Nanobody edits against a PqqD family protein

Let us begin with a tyrosine. It sits on a strand of our target, a PqqD family protein from the TACK group, and it is the only aromatic residue in the site we are looking at. Around it lie aliphatic side chains and a scattering of charges.

Here is the target: MESGEVPGPRWNEVYRKKGVEVGVDKGDFIIAVDEERAYALAPAVYYVWSMCDGETSIGKIVENIAQNIEEEIDINTLYNAVVDIIDKLVEVSLLEKVS

And here is the starting nanobody: QVQLVESGGGLVQAGGSLRLSCAASGRISDNLLMAWFRRAPGKEREFVAAILASTGYTYYTDSVKGRFTISRDHAKNTVSLQMNSLRPEDTAVYYCAAIRYPGIDGEPSASWGQGTRVTVSA

The two are predicted to dock like this:
Amino acid sequence: MESGEVPGPRWNEVYRKKGVEVGVDKGDFIIAVDEERAYALAPAVYYVWSMCDGETSIGKIVENIAQNIEEEIDINTLYNAVVDIIDKLVEVSLLEKVS
Amino acid sequence: QVQLVESGGGLVQAGGSLRLSCAASGRISDNLLMAWFRRAPGKEREFVAAILASTGYTYYTDSVKGRFTISRDHAKNTVSLQMNSLRPEDTAVYYCAAIRYPGIDGEPSASWGQGTRVTVSA
């Protein structure tokens, strides 16, 4: 069976967070992009955003999340979820691609 | 939509105090960030202070911490900025803003007041 392969081609991509933390509301983290836009990030989304420091790869983020979850999780499923989160955060200008 | 009108600006000597008010003509909902921005002559508008309408949690830019206090009066539908220990560098037009913060799949929006002028003389 197809096991042991890298989950996807973006495993080594690196992103850097943008925006300013302006508070917490009902467990969500409020991040202002600019004078016109702010977003509420659920804890999982916030965790991914906060890890994007311009040096930490998608793969490292996925590995860190997997280590902190007590239950077994399919690494391919987690990788795809992280990629989806990152793409949405780029779309709303809360992340930018470094490499 | 929220319509915002600022008041309370004026001329004050350094070390003095002013209280700005921002009156909202619509309902302030749970998912609004109420904020003050300012624009000094010849400079771009900058963030000053914010308050989350739902929780009352506040945030300040570093240069005003300990001197400015943002607060909300839900019954009067107003947001205020108490400005103490004013400095000439605080001279600016101050704008009130209401910023809706949805989840990342939603569409944020902002409403702005016309501004109120604060002049701090040496």

Numbering runs sequentially along each chain and follows no antibody scheme. Every structure and binding effect I describe is computed, and none comes from an experiment.

Our tyrosine is the target's Tyr39, and the binder's CDR3 loop gathers around it with Tyr101, Ile104 and Pro108. CDR2 lies along the target strand from Val20 to Asp25, while the nanobody's framework meets an acidic target loop, Glu35 and Glu36. We compare each mutant with the working design, meaning the best so far, which at first is the starting sequence.

Mutant 1. We change tyrosine 57 to isoleucine in CDR2, and the predicted effect is neutral. The tyrosine lies against the target's Val22 and Gly23, whereas isoleucine only grazes its Val24. Nearby, the binder's Leu52 and Thr55 also lose some packing. That so little follows suggests the ring is dispensable here, but with nothing gained we keep the starting design.

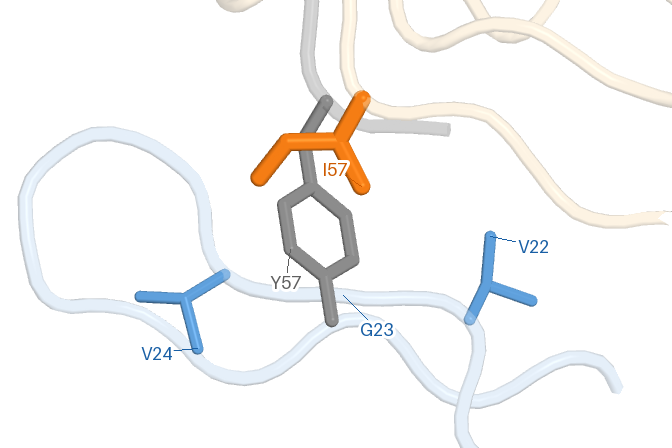
Tyrosine 57 to isoleucine, with the old side chain in gray, the new one in orange, and the target's Val22, Gly23 and Val24 in blue. Throughout, dashed lines are the polar contacts of just the one model drawn; the text counts only contacts that most of the models share.

Mutant 2. Next come leucine 33 to threonine in CDR1 and isoleucine 99 to glutamate in CDR3. The predicted effect is strongly negative. The leucine rests on the target's Val22 and the isoleucine on its Arg37, and once both are replaced the binder cannot be placed reliably. You might expect glutamate to pair with that arginine, but the target's acidic Glu35 and Glu36 are close too. Repulsion or lost hydrophobic packing could be responsible, and we cannot separate the edits.

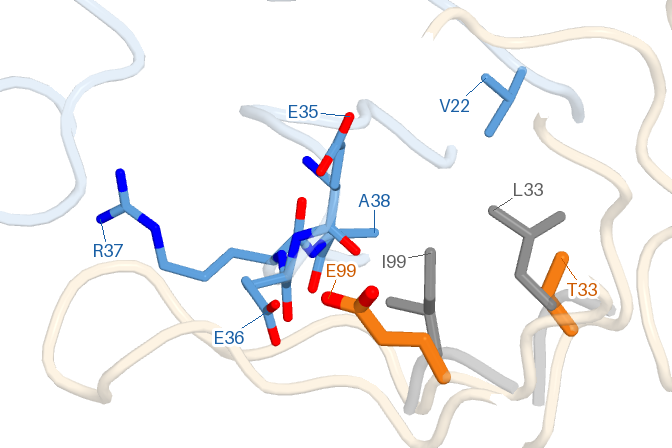
Leucine 33 to threonine and isoleucine 99 to glutamate, overlaid on the earlier pose near the target's Val22, Glu35, Glu36 and Arg37.

Mutant 3. Take glycine 103 to proline, in CDR3. This has a large negative predicted effect. The glycine only brushes the target's Tyr39 and Ala40, yet with proline the modelled complex becomes uncertain. Glycine allows backbone shapes that proline forbids, so the loop may need that freedom to position its neighbouring residues.

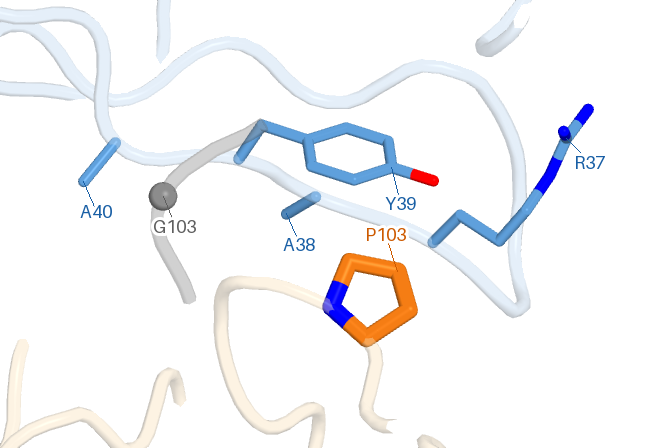
Glycine 103 to proline, overlaid on the earlier pose beside target residues Arg37 to Ala40.

Mutant 4. Toward the end of CDR3 we change alanine 110 to asparagine, and the predicted effect is positive. Alanine simply rests against the target's Glu36, while asparagine hydrogen-bonds to that residue's backbone, a plausible source of the gain. The framework adjusts as well: the binder's Phe37 and Phe47 gain packing on the acidic loop, and its Arg45 forms a salt bridge with target Glu36. Although CDR1 loosens its hold on the target's Lys26 and Val22, this mutant becomes the working design.

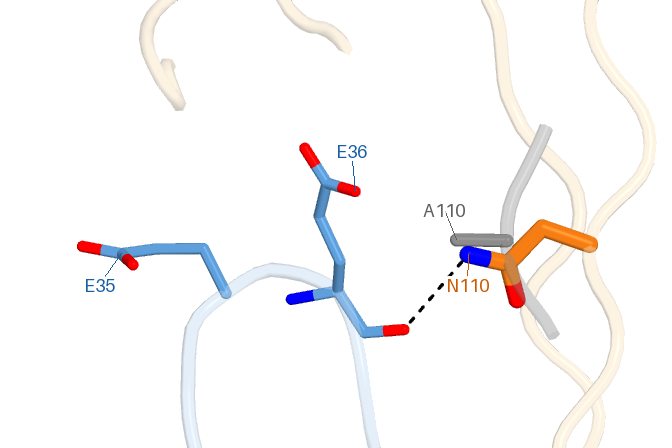
Alanine 110 to asparagine, with the target's Glu35 and Glu36.

Mutant 5. For serine 54 to arginine, in CDR2, the predicted effect is negative. Serine sits against the target's Asp25, and arginine adds a salbridge-forming charge that pairs with this aspartate, while also reaching the target's Lys26. On paper that looks attractive. The lysine's positive charge may offset the benefit in this setting, but the contacts do not really explain the loss.

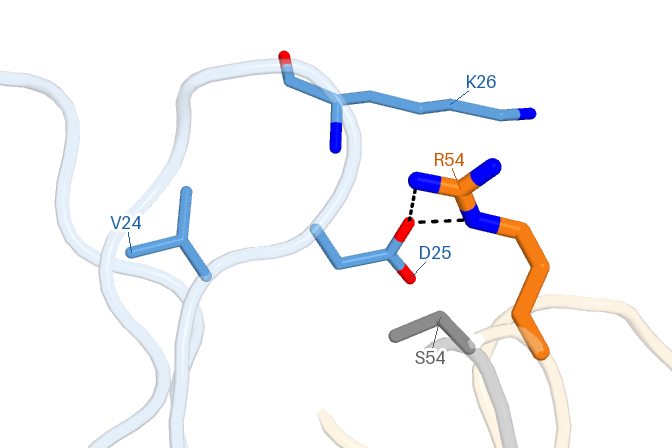
Serine 54 to arginine, with the target's Val24, Asp25 and Lys26.

Mutant 6. Now consider proline 102 to isoleucine, in CDR3. The predicted effect is sharply negative. Proline leans on the target's Tyr39, and its backbone hydrogen-bonds to the backbone of target Ala40. With isoleucine we get no trustworthy arrangement to inspect. Where two backbones approach this closely, there may be little room for a larger side chain.

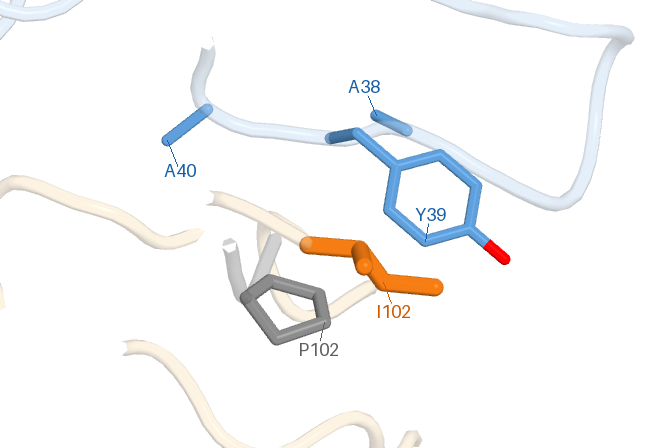
Proline 102 to isoleucine, overlaid on the earlier pose by the target's Ala38, Tyr39 and Ala40.

Mutant 7. At the same position, proline 102 to valine has an essentially neutral predicted effect. Valine preserves both the packing on target Tyr39 and the backbone bond to target Ala40. Elsewhere, hydrophobic contacts appear with the target's Val20, Val22 and Ile30, while some packing on its Asp25 and Lys88 fades. So the proline ring is not required, and isoleucine's trouble may be its extra carbon. The working design keeps proline.

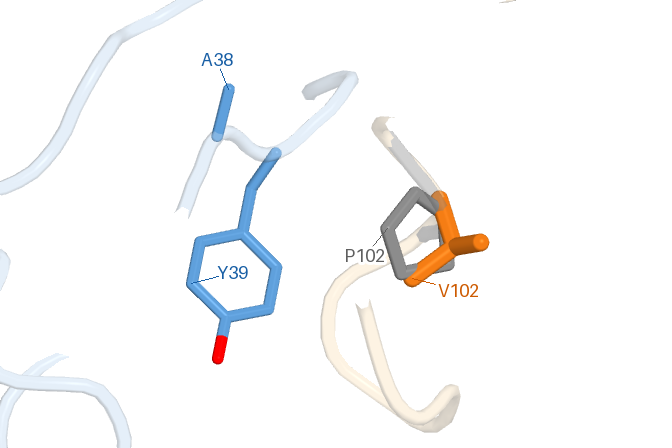
Proline 102 to valine, with the target's Ala38 and Tyr39.

Mutant 8. We pair asparagine 31 to glutamate in CDR1 with isoleucine 99 to arginine in CDR3, and the predicted effect comes out negative. Binder position 31 hardly reaches the target with either residue. At 99, isoleucine lies against target Glu36, and arginine adds contact with the target's Arg37 and a hydrogen bond to its Asp34 backbone. However, the framework contacts that arrived with Asn110 disappear. That rearrangement, or bringing two arginines together, may be the cost, though neither edit is tested alone.

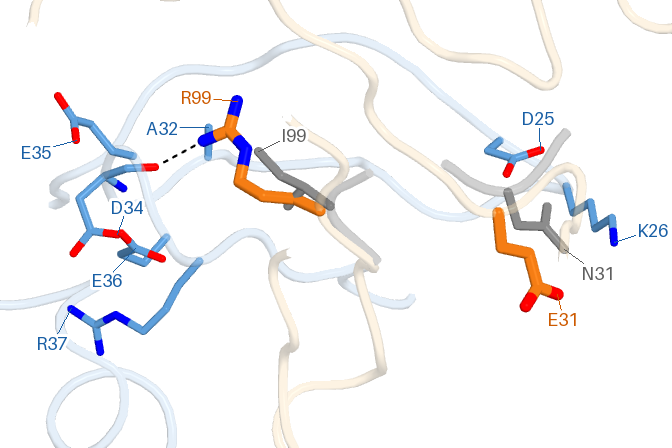
Asparagine 31 to glutamate and isoleucine 99 to arginine, with target residues including Lys26, Asp34, Glu36 and Arg37.

Mutant 9. Here the edits are leucine 33 to tyrosine in CDR1 and isoleucine 104 to lysine in CDR3. Together they have a strongly negative predicted effect. The binder's Leu33 is only in glancing contact by now, but its Ile104 nestles among the target's Tyr39, Lys88 and Leu89. The mutant has no dependable modelled position. Lysine would bring a charge into a largely hydrophobic patch beside another lysine, although a bulky ring at 33 could also be to blame.

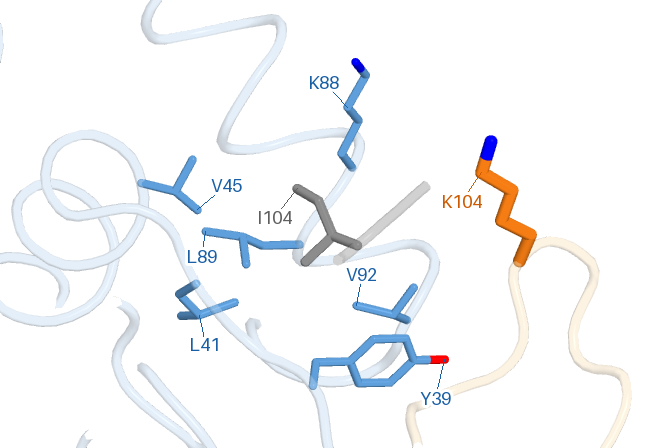
Isoleucine 104 to lysine, overlaid on the earlier pose among target residues including Tyr39, Lys88 and Leu89.

Mutant 10. Within CDR3 we change isoleucine 99 to tyrosine and glycine 106 to tyrosine. The predicted effect is negative by a wide margin. Where isoleucine touches target Glu36, the new Tyr99 spreads across the target's Glu35 to Arg37 and hydrogen-bonds to the Glu35 backbone. Binder position 106 only skims target Tyr39, before and after. The whole binder shifts and sheds framework contacts with the acidic loop, which suggests that one or both rings fit only at the expense of the wider interface.

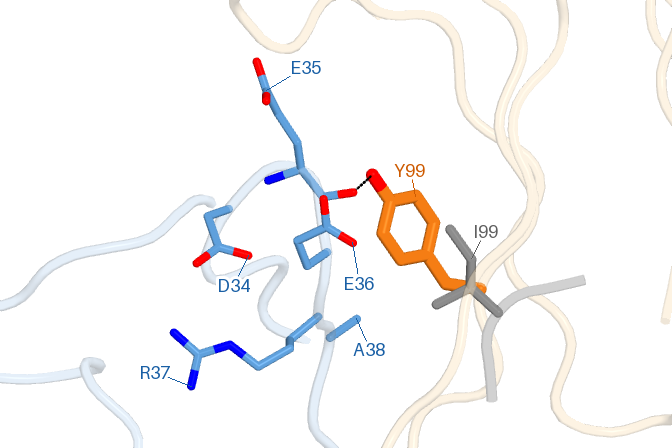
Isoleucine 99 to tyrosine, with target residues Asp34 to Ala38.

Mutant 11. What about tyrosine 101 to asparagine, in CDR3? The predicted effect is severely negative. This tyrosine packs against the target's Asp25, Ile30, Ala38 and Tyr39, and it hydrogen-bonds to the aspartate. With asparagine, no convincing complex emerges. The short amide presumably can neither cover that hydrophobic surface nor reach as far as the hydroxyl does.

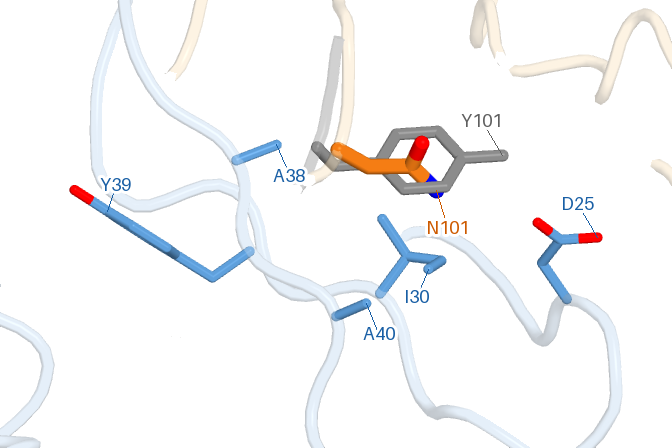
Tyrosine 101 to asparagine, with the target's Asp25, Ile30, Ala38 and Tyr39.

Mutant 12. Combining tyrosine 57 to serine in CDR2 with tyrosine 101 to isoleucine in CDR3 gives a large negative predicted effect. Serine lets go of the target's Val22. Isoleucine still covers the target's Ile30, Ala38 and Tyr39 and adds Ala40, but it loses Asp25 entirely. Given mutants 1 and 11, I suspect position 101, where hydrophobic packing alone may be insufficient, but this pair cannot prove it.

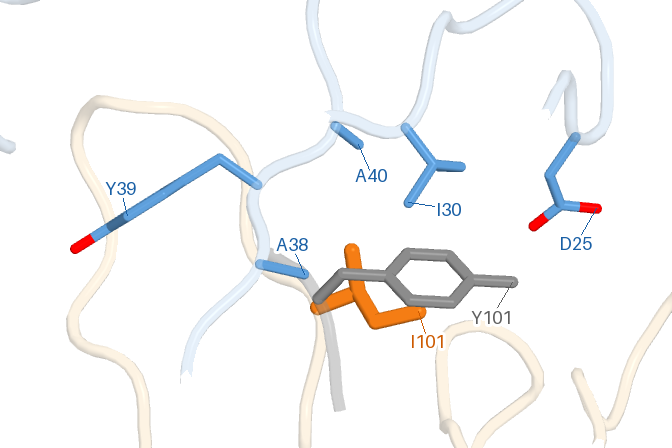
Tyrosine 101 to isoleucine, with the target's Asp25, Ile30, Ala38, Tyr39 and Ala40.

Mutant 13. With tyrosine 57 to valine in CDR2 and proline 108 to glutamine in CDR3, the predicted effect is about neutral. Valine gives up the contact with target Val22, though the binder's Tyr59 gains a hydrogen bond to that residue's backbone. Glutamine retains proline's packing on the target's Arg37 and Tyr39 and bonds to its Ala38 backbone. Both edits may be harmless, or they may cancel. Neither is carried forward.

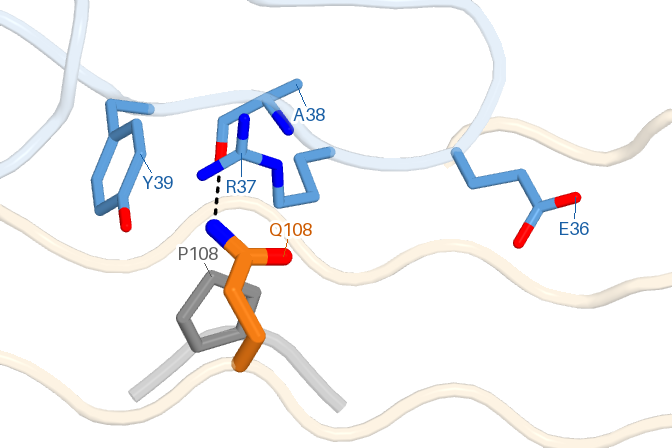
Proline 108 to glutamine, with the target's Arg37, Ala38 and Tyr39.

Mutant 14. We pair serine 54 to arginine with proline 102 to valine, and the predicted effect is positive. Arginine again turns serine's simple contact with target Asp25 into a salt bridge, despite the like charge of target Lys26. Valine maintains proline's contacts with the target's Tyr39 and Ala40. The binder's Leu33 and Leu52 regain the target's Val22 and Ile30, respectively, while its Arg45 switches from target Glu36 to Glu35 and some framework packing is lost. Remember that alone, one edit is negative and the other neutral. The benefit thus belongs to the combination, for reasons the contacts leave unclear. Both edits join Asn110 in the working design.

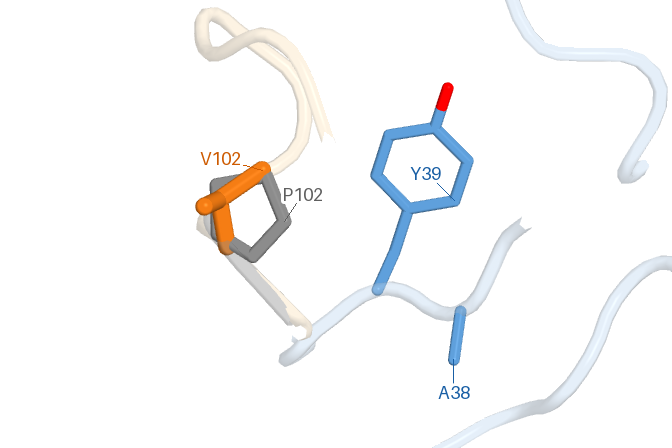
Proline 102 to valine, beside the target's Ala38 and Tyr39.

Mutant 15. In CDR3, isoleucine 99 to leucine and proline 108 to leucine have a strongly negative predicted effect. Both original residues press against the target's Arg37, and the proline also meets its Tyr39. The mutant cannot be positioned with any confidence. Since both replacements are hydrophobic, side-chain shape or loop conformation probably matters, though we cannot say at which position.

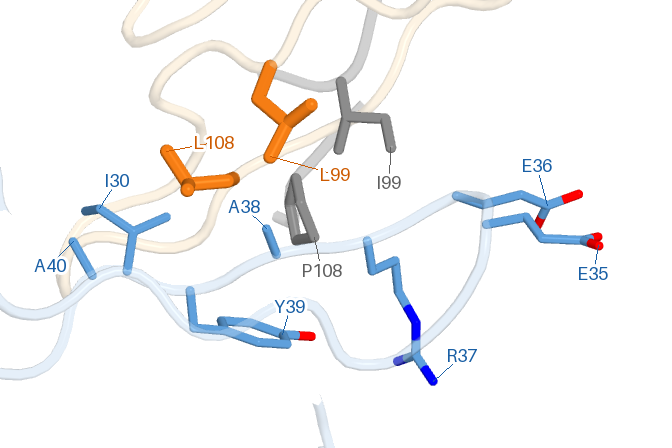
Isoleucine 99 to leucine and proline 108 to leucine, with target residues including Arg37, Ala38 and Tyr39.

Mutant 16. In CDR2 we change leucine 52 to isoleucine, for a positive predicted effect. Leucine touches the target's Gly23 and Ile30, and isoleucine keeps both while adding Val22. The binder's Thr55 gains a hydrogen bond to the backbone of target Val24, and its Tyr57 moves from target Val22 to Val24. Branching closer to the backbone seems to seat this loop more snugly along the strand. We keep the edit.

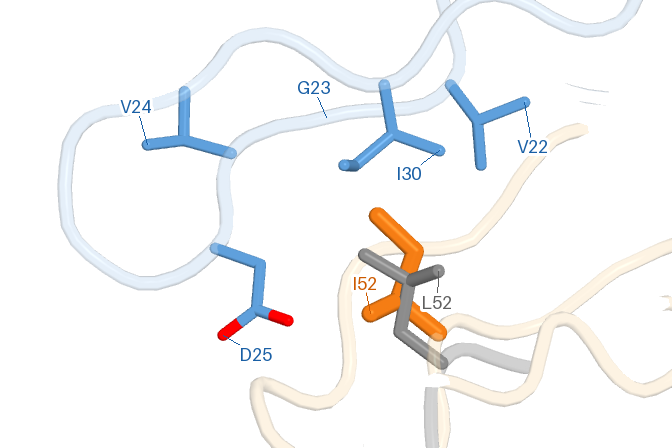
Leucine 52 to isoleucine, with the target's Val22, Gly23, Val24 and Ile30.

That gives us the best design of the series, carrying leucine 52 to isoleucine, serine 54 to arginine, proline 102 to valine and alanine 110 to asparagine. It is predicted to be far better than the start, and its interface is modelled with confidence.

Here is its sequence: QVQLVESGGGLVQAGGSLRLSCAASGRISDNLLMAWFRRAPGKEREFVAAIIARTGYTYYTDSVKGRFTISRDHAKNTVSLQMNSLRPEDTAVYYCAAIRYVGIDGEPSNSWGQGTRVTVSA

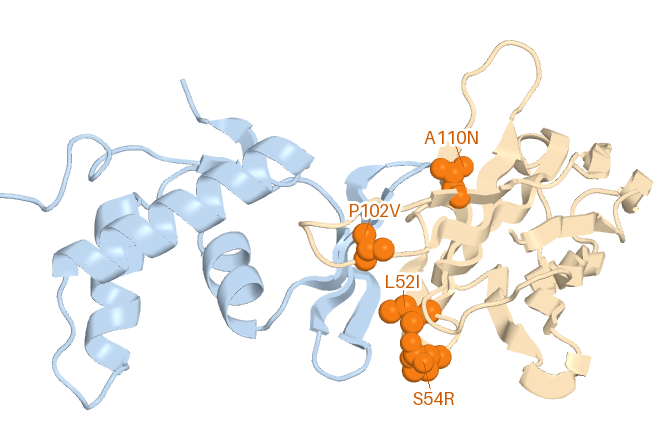
The whole final complex, with the target in pale blue, the binder in pale orange, and side chains that differ from the start as orange spheres.

So what does this target want from a binder? The predictions favor a CDR3 fitted closely around the target's Tyr39. That means tyrosine at binder position 101, to cover hydrophobic surface and reach target Asp25, then a compact proline or valine at 102, with its backbone bonded to target Ala40, and glycine at 103. Isoleucines at 99 and 104 look worth keeping, although that evidence comes only from paired edits.

Around this core, the predictions favor asparagine at 110 to bond with the acidic loop's backbone, isoleucine at 52 against the target strand, and arginine at 54 only when valine occupies 102. Position 57 appears tolerant. The binder's Arg45 and Asp105 form modelled salt bridges with the target's Glu35 and Lys88, but no edit tests them.

The predictions argue against isoleucine at 102, proline at 103 and removing the tyrosine at 101. More tentatively, they also argue against charge or extra bulk at 99 and a positive charge at 104.